# Stepwise changes to an antibody Fv against Hfq

The target is the bacterial RNA-binding protein Hfq.

Target sequence: MSKKINIQDVFLNHLRKKRIPMTVYLVNGVKIEGVIKGFDNFVIIMKDESQKMIYKHAISTIEPSEEILELEMN

Starting Fv, numbered sequentially along each chain: VH: QVQLQESGAEVMKPGASVKISCKATGYKFKIGRLEWVKQRPGHGLEWIGEILTLARKSYYNEKFKGKATFTADTSSNTAYMQLSSLTSEDSAVYYCARHHMGMDYWGQGTTLTVSS VL: DIELTQSPATLSVTPGDSVSLSCRASQSVETSLHWYQQKSHESPRLLIKYASSLQSGIPSRFSGSGSGTDFTLSINSVETEDFGMYFCQQSYVVPDTFGGGTKLEIK

Backbone model:
């Protein structure tokens, strides 16, 4: 069986492992800043001073504060 | 070393369009977030919007939707704001500014005068 | 939109005085509130980021405090180069907004 590369998972896991600060733009215009602590198919857990759970379908854009990892796609 | 160089002052007639440029040096423009701000005497500072260069996503203040359009050219490290259907209300100084934990570097400002 | 109300509108002081400038938000912006200085015929300059963090290159006589809706910019022992306009700005929710400004002028 071949594995499919999930670009979202690669991107999020890189931000989590490297503890790269990021800004999450919500569809309602709110901007949430912090470091990603974990995620699954439906949510992202972020932390700055407090933990926040963000539903993925409420997200418009994720902007890292640092250089983007080159994404490997196979 | 970060510098934002805006295009020069413009004098325009009502109904015209203008394109203001903002050339960036000293940082990685492709992954940057750039803000556009309007300043008129008596009206303070107004946020027009921002462009997230990597995501190719723009967010506009609703007041400027249809008035302002943002673009960016990563090959020349230059952002642009086009203002359409100019009126005297568009006479102002327009700034570009880099956002990196606040608007930490600003262009010198572009003065736009719209007169009949 | 989040309205930012700055007070006072004008603050007249003698160099050496210590002052505090207020910025109040119409709803919580958490700590996504920044302070700028603008002198005549110049672009704004970032002073304080995220309510309390001093921007690199800014003199330590500037400080910021607050969270939520109430924010303060403090200048300890005002110097002659500090006179000008001061603006707060929130980046918590689109659209970003600026306060109306406080003019710091010589008495």
């Amino acid at each position: 069986m071949s594995k499919k590369i999930n670009i979202q998972d690669v991107f999020l896991n890189h931000l989590r492992k490297k503890r790269i600060p990021m800004t999450v733009y919500l569809v309602n215009g709110v901007k949430i800043e912090g470091v990603i602590k974990g995620f699954d198919n439906f949510v992202i857990i972020m932390k700055d001073e407090s933990q926040k759970m963000i539903y993925k379908h409420a997200i418009s854009t994720i902007e890292p504060s640092e250089e983007i990892l080159e994404l490997e796609m196979n | 070393q970060v510098q934002l160089q805006e295009s020069g002052a413009e004098v325009m007639k009502p109904g015209a369009s203008v394109k203001i440029s903002c050339k960036a040096t000293g940082y990685k423009f492709k992954i940057g977030r750039l803000e556009w701000v309007k300043q008129r005497p008596g009206h303070g500072l107004e946020w027009i919007g921002e462009i997230l260069t990597l995501a190719r996503k723009s967010y506009y203040n609703e007041k400027f939707k249809g008035k302002a359009t943002f673009t960016a050219d990563t090959s020349s490290n230059t952002a642009y704001m086009q203002l359409s259907s100019l009126t005297s209300e568009d006479s102002a100084v327009y700034y570009c500014a880099r956002h990196h934990m606040g608007m930490d570097y600003w262009g010198q400002g572009t003065t736009l005068t719209v007169s009949s | 939109d989040i309205e930012l109300t700055q007070s006072p509108a004008t603050l007249s002081v003698t160099p050496g005085d210590s002052v505090s400038l207020s910025c109040r938000a119409s709803q919580s912006v958490e700590t996504s509130l920044h302070w700028y200085q603008q002198k005549s015929h110049e672009s704004p300059r970032l002073l304080i980021k995220y309510a309390s963090s001093l921007q690199s290159g800014i003199p330590s006589r500037f400080s910021g405090s607050g969270s939520g809706t109430d924010f303060t910019l403090s200048i300890n022992s005002v110097e002659t180069e500090d006179f000008g306009m001061y603006f707060c700005q929130q980046s918590y929710v689109v659209p970003d907004t600026f306060g109306g400004g406080t003019k710091l002028e010589i008495k």

All structures and binding effects here are computed; none is measured.

## Step 1: light S91T

Introduce light S91T and what you get is no real shift in predicted binding. The serine, in CDR-L3, only grazes target K31, and threonine does the same despite its extra methyl group. Elsewhere, heavy R33 loses its packing and salt bridge with target E63, at no evident net cost. The starting design stays as the reference, the best design so far and the base for the next change.

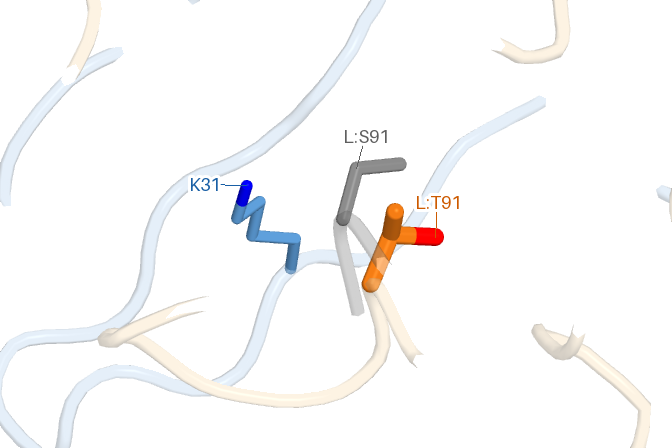
Light S91T beside target K31, with the old side chain in gray, the new one in orange and the target in blue. Dashes in these pictures mark polar contacts in a single prediction; the description keeps to bonds found in a majority of the models.

## Step 2: light Y50W and Y92E

Logged light Y50W with light Y92E. Predicted affinity for the target: worsened. In the reference, light Y50 in CDR-L2 lies against target E33 and hydrogen bonds to it. Light Y92 in CDR-L3 rests on target V30 and pairs backbone to backbone with target K31.

The variant cannot be placed reliably on Hfq, so its contacts are unknown. Tryptophan adds bulk and lacks the hydroxyl, while glutamate puts a charge beside a hydrophobic valine. Either could be responsible, and neither is kept.

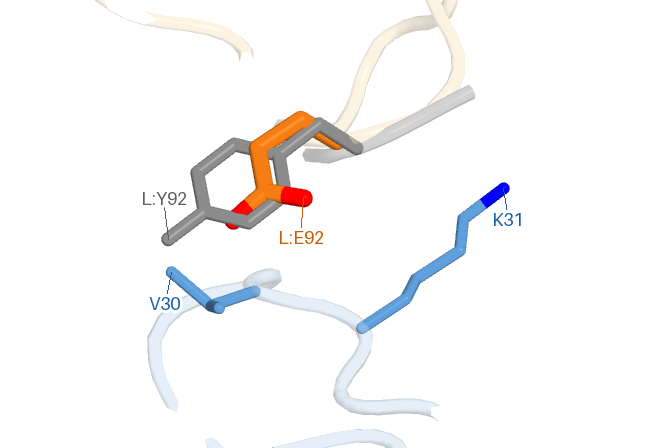
Light Y92E with target V30 and K31, the variant laid onto the earlier design's pose.

## Step 3: heavy Y59W and light S91Q

In the variant with heavy Y59W and light S91Q, predicted recognition of the target is poorer. Heavy Y59 in CDR-H2 sits against target Y25 and hydrogen bonds to target S60 and T61, while light S91 only brushes target K31.

No dependable model of the complex emerges. Tryptophan may fail to reproduce the tyrosine's hydrogen bonds, or glutamine may be too long for the serine's space, but this step cannot separate the two. Both changes are dropped.

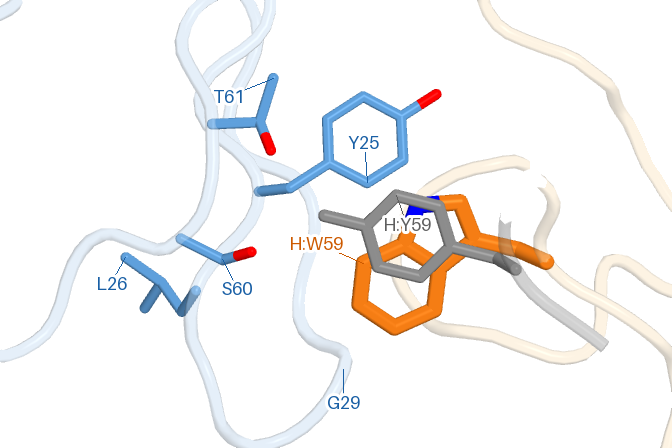
Heavy Y59W among target Y25, L26, G29, S60 and T61.

## Step 4: heavy G32S and light V93I

All told, the variant with heavy G32S and light V93I is predicted to bind about as well as the reference. Heavy residue 32 in CDR-H1 skims target E63 as either glycine or serine. In CDR-L3, light I93 covers target G29 and V30 just as valine does, so the added carbon finds no new partner.

Heavy K28 stops packing against target E67, and heavy R33 again loses its packing and salt bridge with target E63, which suggests that pairing is dispensable. The reference is unchanged.

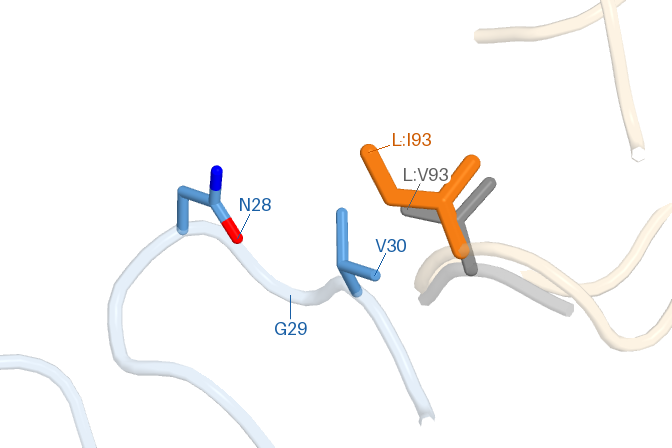
Light V93I next to target N28, G29 and V30.

## Step 5: light V93H

The binder bearing light V93H is expected to engage the target about as tightly as the reference does. Histidine keeps the valine's contact with target G29 and V30 and adds a hydrogen bond to the backbone of target N28. The bond may only repay the cost of taking polar groups out of water. The change is not kept.

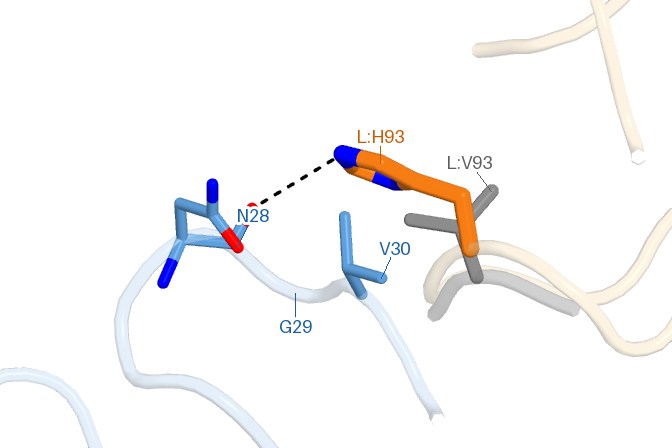
Light V93H next to target N28, G29 and V30.

## Step 6: light V94A and D96S

Introduce light V94A with light D96S and what you get is a decline in predicted binding. Both positions lie in CDR-L3. In the reference, light V94 touches target G29 and shares a backbone hydrogen bond with it, and light D96 forms a salt bridge with target K31.

The variant's position on the target is uncertain. Alanine can in principle keep a backbone bond, whereas serine cannot supply a negative charge, so the salt bridge is the likelier loss, though it is not tested alone. Neither change goes forward.

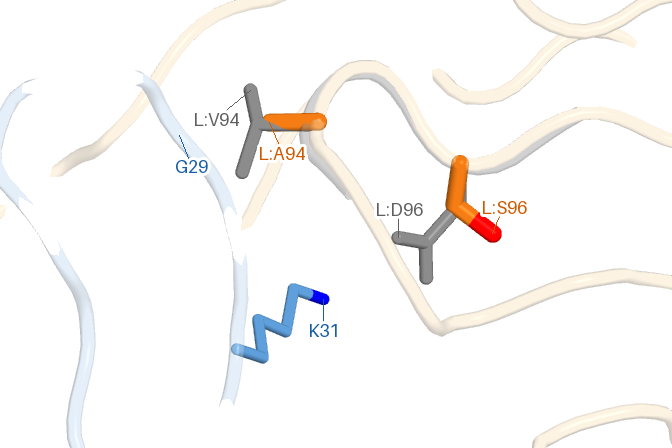
Light V94A and D96S with target G29 and K31, the variant laid onto the earlier design's pose.

## Step 7: heavy M101F and light Y50N

Logged heavy M101F with light Y50N. Predicted affinity for the target: improved. Heavy M101 in CDR-H3 has no stable contact with Hfq, while phenylalanine just reaches target P21, E33 and S65. Light N50 gives up the tyrosine's hydrogen bond and packing with target E33, keeping only a glancing touch.

These faint contacts do not explain the gain. Possibly a smaller light-chain residue lets the rigid CDR-H3 ring approach the same patch. Both changes enter the new reference.

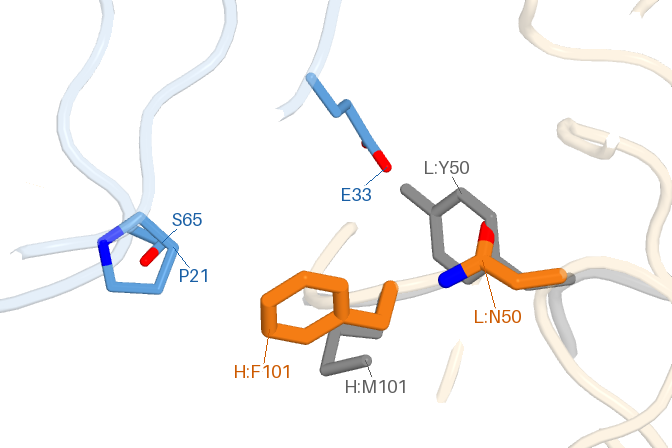
Light Y50N and heavy M101F around target P21, E33 and S65.

## Step 8: heavy E50K and light N50G

In the variant with heavy E50K and light N50G, predicted recognition of the target is far poorer. Heavy E50 in CDR-H2 lies against target Y25, hydrogen bonds to it and forms a salt bridge with target K31. Light N50 has only marginal contact with target E33.

The variant yields no trustworthy bound structure. Charge reversal is the main suspect, since lysine would face target K31, which already has the positive heavy R33 nearby. Glycine may also loosen CDR-L2. Both changes are discarded.

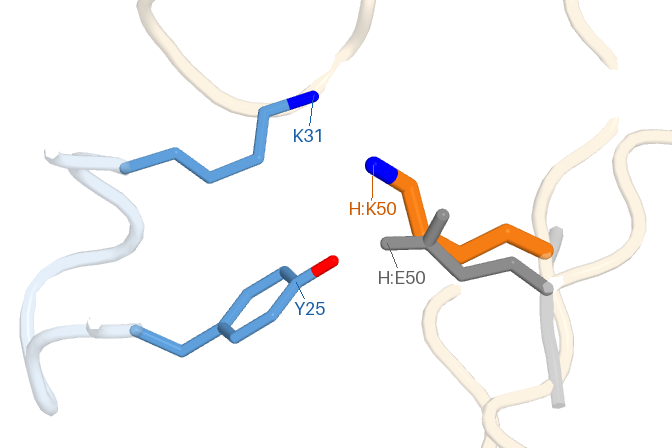
Heavy E50K with target Y25 and K31.

## Step 9: light V93I

All told, the light V93I variant is predicted to bind the target much as the reference does. Now tried alone, isoleucine again lies over target G29 and V30, as valine does. Together with steps 4 and 5, this suggests that the site accepts a somewhat larger side chain without rewarding it. Valine stays.

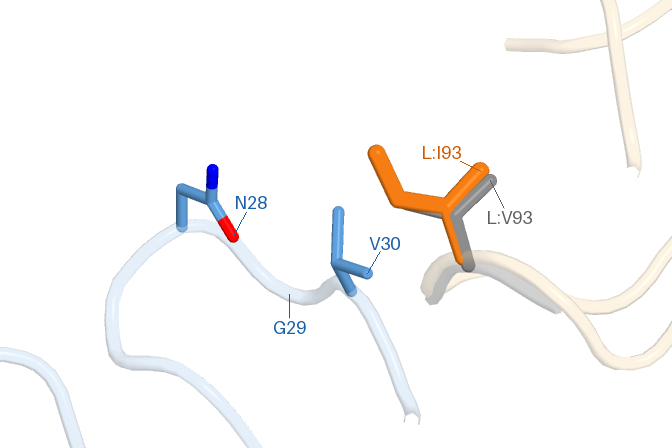
Light V93I alongside target N28, G29 and V30.

## Step 10: heavy L54F and A55S

The binder bearing heavy L54F and A55S is predicted to engage the target more tightly than the reference does. In CDR-H2, heavy L54 rests on target P64. Phenylalanine spreads across target F11, P64 and I68, and gains a backbone hydrogen bond to target E63. Heavy A55 merely grazes target T61, whereas serine bonds to target E63 through both backbone and hydroxyl.

The neighbors adjust too. Heavy T53 gains a backbone hydrogen bond to target E63, heavy K57 bonds to target T61 and heavy R33 settles against target T23, while heavy L52 leaves target T61. Broader packing and a cradle of hydrogen bonds around the glutamate plausibly account for the gain, though neither change can be credited alone. The pair joins the reference.

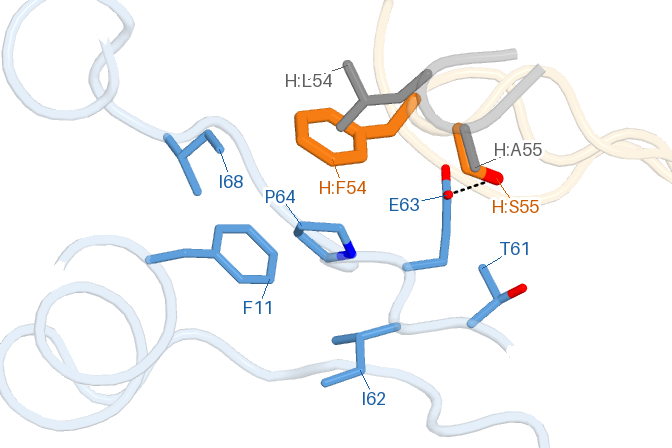
Heavy L54F and A55S with target F11, T61, I62, E63, P64 and I68.

## Step 11: light N50Y

Introduce light N50Y and what you get is a decline in modelled binding. Light N50 has no lasting target contact in this reference. Restoring tyrosine recovers the hydrogen bond to target E33, while heavy K57 loses its packing against target T61.

This reversal isolates one change from step 7 and shows that asparagine is favored over tyrosine in the present background. The ring may hinder the fit of neighboring loops by more than its hydrogen bond is worth. Asparagine stays.

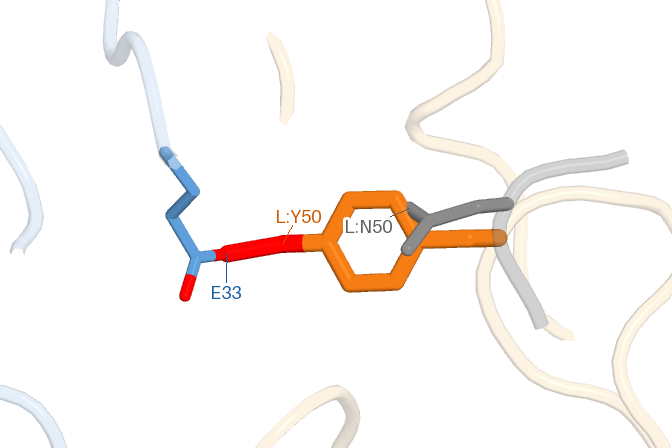
Light N50Y beside target E33.

## Step 12: heavy F29K

Logged heavy F29K. Predicted affinity for the target: improved. Heavy F29 in CDR-H1 makes no consistent contact, but lysine lies along target E66 and forms a salt bridge with it. A long, positive side chain appears to suit this acidic loop.

Heavy F54 also moves from target F11 and I68 to E66 and E67, heavy H100 meets target P21, and heavy K57 loses packing against target T61. The gain may therefore reflect a shifted fit as well as the charge pair. This variant becomes the reference.

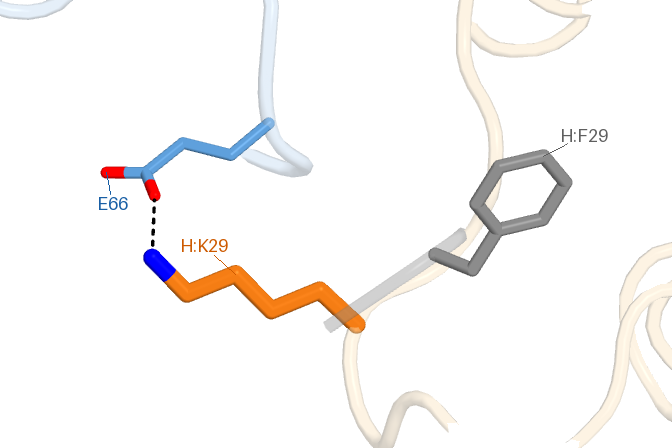
Heavy F29K with target E66, the old binder laid onto the new pose.

## Step 13: light V94A

In the light V94A variant, predicted recognition of the target is essentially intact. Alanine loses the packing that valine now makes against target K31, but preserves the backbone hydrogen bond with target G29. The backbone seems to matter most here. That points further toward light D96S as the cause in step 6, although the background has since changed. The reference keeps valine.

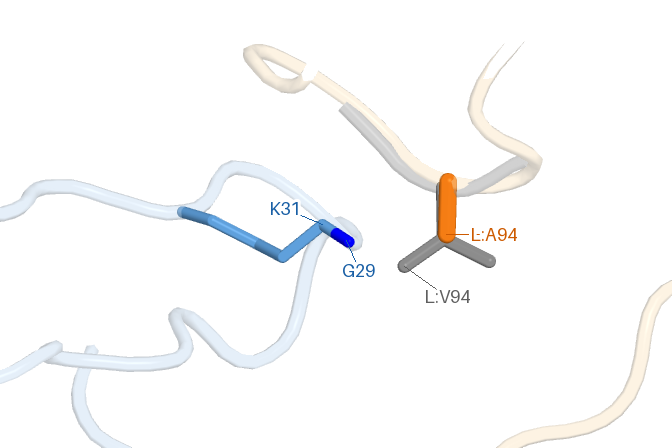
Light V94A with target G29 and K31.

## Step 14: heavy R33V and F101V

All told, the variant with heavy R33V and F101V is predicted to bind the target far more weakly. In the reference, heavy R33 in CDR-H1 lies against target T23, hydrogen bonds to target T23 and Y25, and forms a salt bridge with target E33. Heavy F101 now nestles among target P21, E33, G34 and D48, with a backbone hydrogen bond to that same E33.

The variant has no well-defined placement. Valine is probably too short to replace either side chain, and it lacks arginine's charge and hydrogen bond donors. Any relief from removing a positive charge near target K31 appears insufficient. The loss cannot be apportioned, and both changes are dropped.

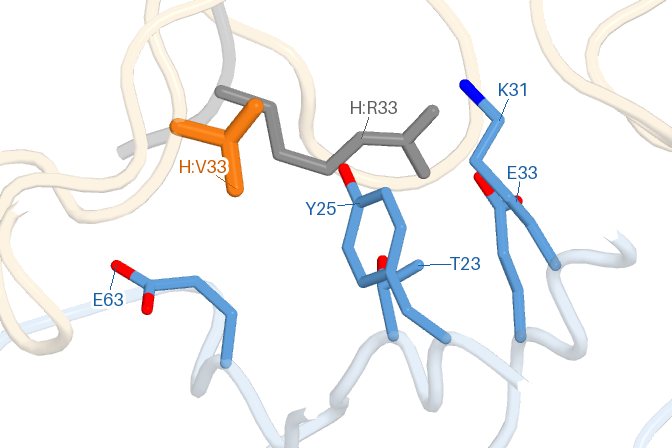
Heavy R33V among target T23, Y25, K31, E33 and E63.

## Step 15: heavy K57G and Y59W

The binder bearing heavy K57G and Y59W is expected to engage the target less tightly than the reference does. Heavy K57 in CDR-H2 hydrogen bonds to target S60 and T61, whereas glycine holds no contact. Heavy W59 sits against target Y25 as tyrosine does. Farther off, heavy F101 and light N50 both lose contact with target D48.

The missing lysine bonds are a plausible cause, but tryptophan also features in the decline at step 3 and may contribute. The reference stands.

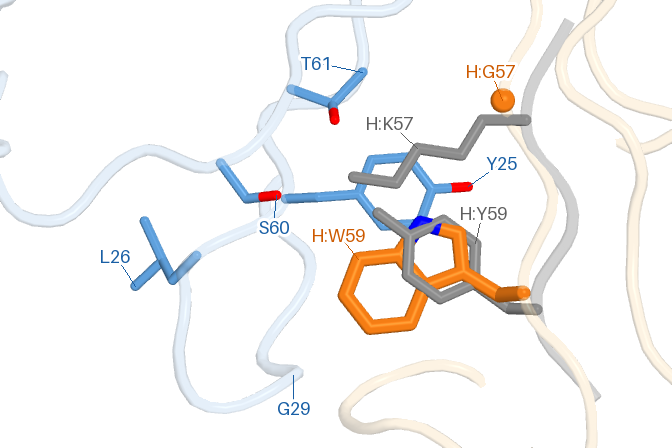
Heavy Y59W and K57G with target Y25, L26, G29, S60 and T61.

## Step 16: heavy G32H

Introduce heavy G32H and what you get is no clear shift in predicted binding. Where glycine only skims target E63, histidine lies across target E63, P64 and S65. Heavy K30 gains packing and a salt bridge with target E67, and light N50 meets target E49. However, target D48 loses its packing with heavy F101 and its hydrogen bond with light N50. Gains and losses may cancel, and the change is not kept.

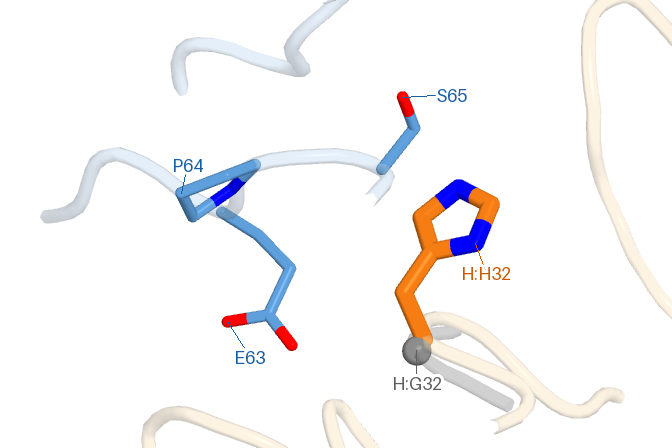
Heavy G32H with target E63, P64 and S65.

## The final design

The best design is the reference from step 12, carrying heavy F29K, L54F, A55S and M101F, and light Y50N. Its predicted binding is far better than that of the start, and its interface is modelled with moderate confidence.

Final sequence: VH: QVQLQESGAEVMKPGASVKISCKATGYKKKIGRLEWVKQRPGHGLEWIGEILTFSRKSYYNEKFKGKATFTADTSSNTAYMQLSSLTSEDSAVYYCARHHFGMDYWGQGTTLTVSS VL: DIELTQSPATLSVTPGDSVSLSCRASQSVETSLHWYQQKSHESPRLLIKNASSLQSGIPSRFSGSGSGTDFTLSINSVETEDFGMYFCQQSYVVPDTFGGGTKLEIK

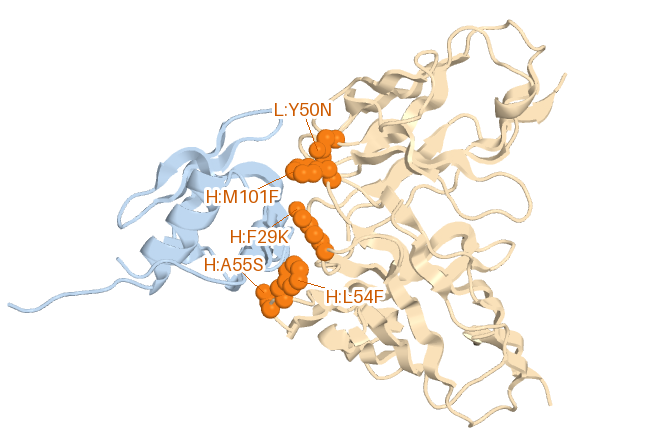
The whole final complex, with the target in pale blue, the binder in pale orange and the side chains that differ from the start as orange spheres.

## What Hfq wants from a binder

Around target Y25, K31 and E33, the predictions favor matched charges: acidic heavy E50 and light D96 for the lysine, and the long, basic heavy R33 for the glutamate. Heavy L52 and Y59 cover the tyrosine. Nearby, they favor an aromatic ring at heavy 101 against target P21 and G34, and a compact, polar asparagine at light 50.

Along target S60 to E67, the favored arrangement has hydrogen bond donors at heavy 55 and 57, an aromatic ring at heavy 54, and lysine at heavy 29 facing target E66. CDR-L3 holds target G29 and K31 through the backbones of light 94 and 92, and tolerates the single changes tried at light 91, 93 and 94.

The predictions argue against returning tyrosine to light 50. On the less direct evidence of paired changes, they also disfavor a positive charge at heavy 50, removal of the acid at light 96, short side chains at heavy 33, 57 and 101, tryptophan at heavy 59 or light 50, and glutamate at light 92. An extra contact alone does not ensure better predicted binding, especially when it displaces others.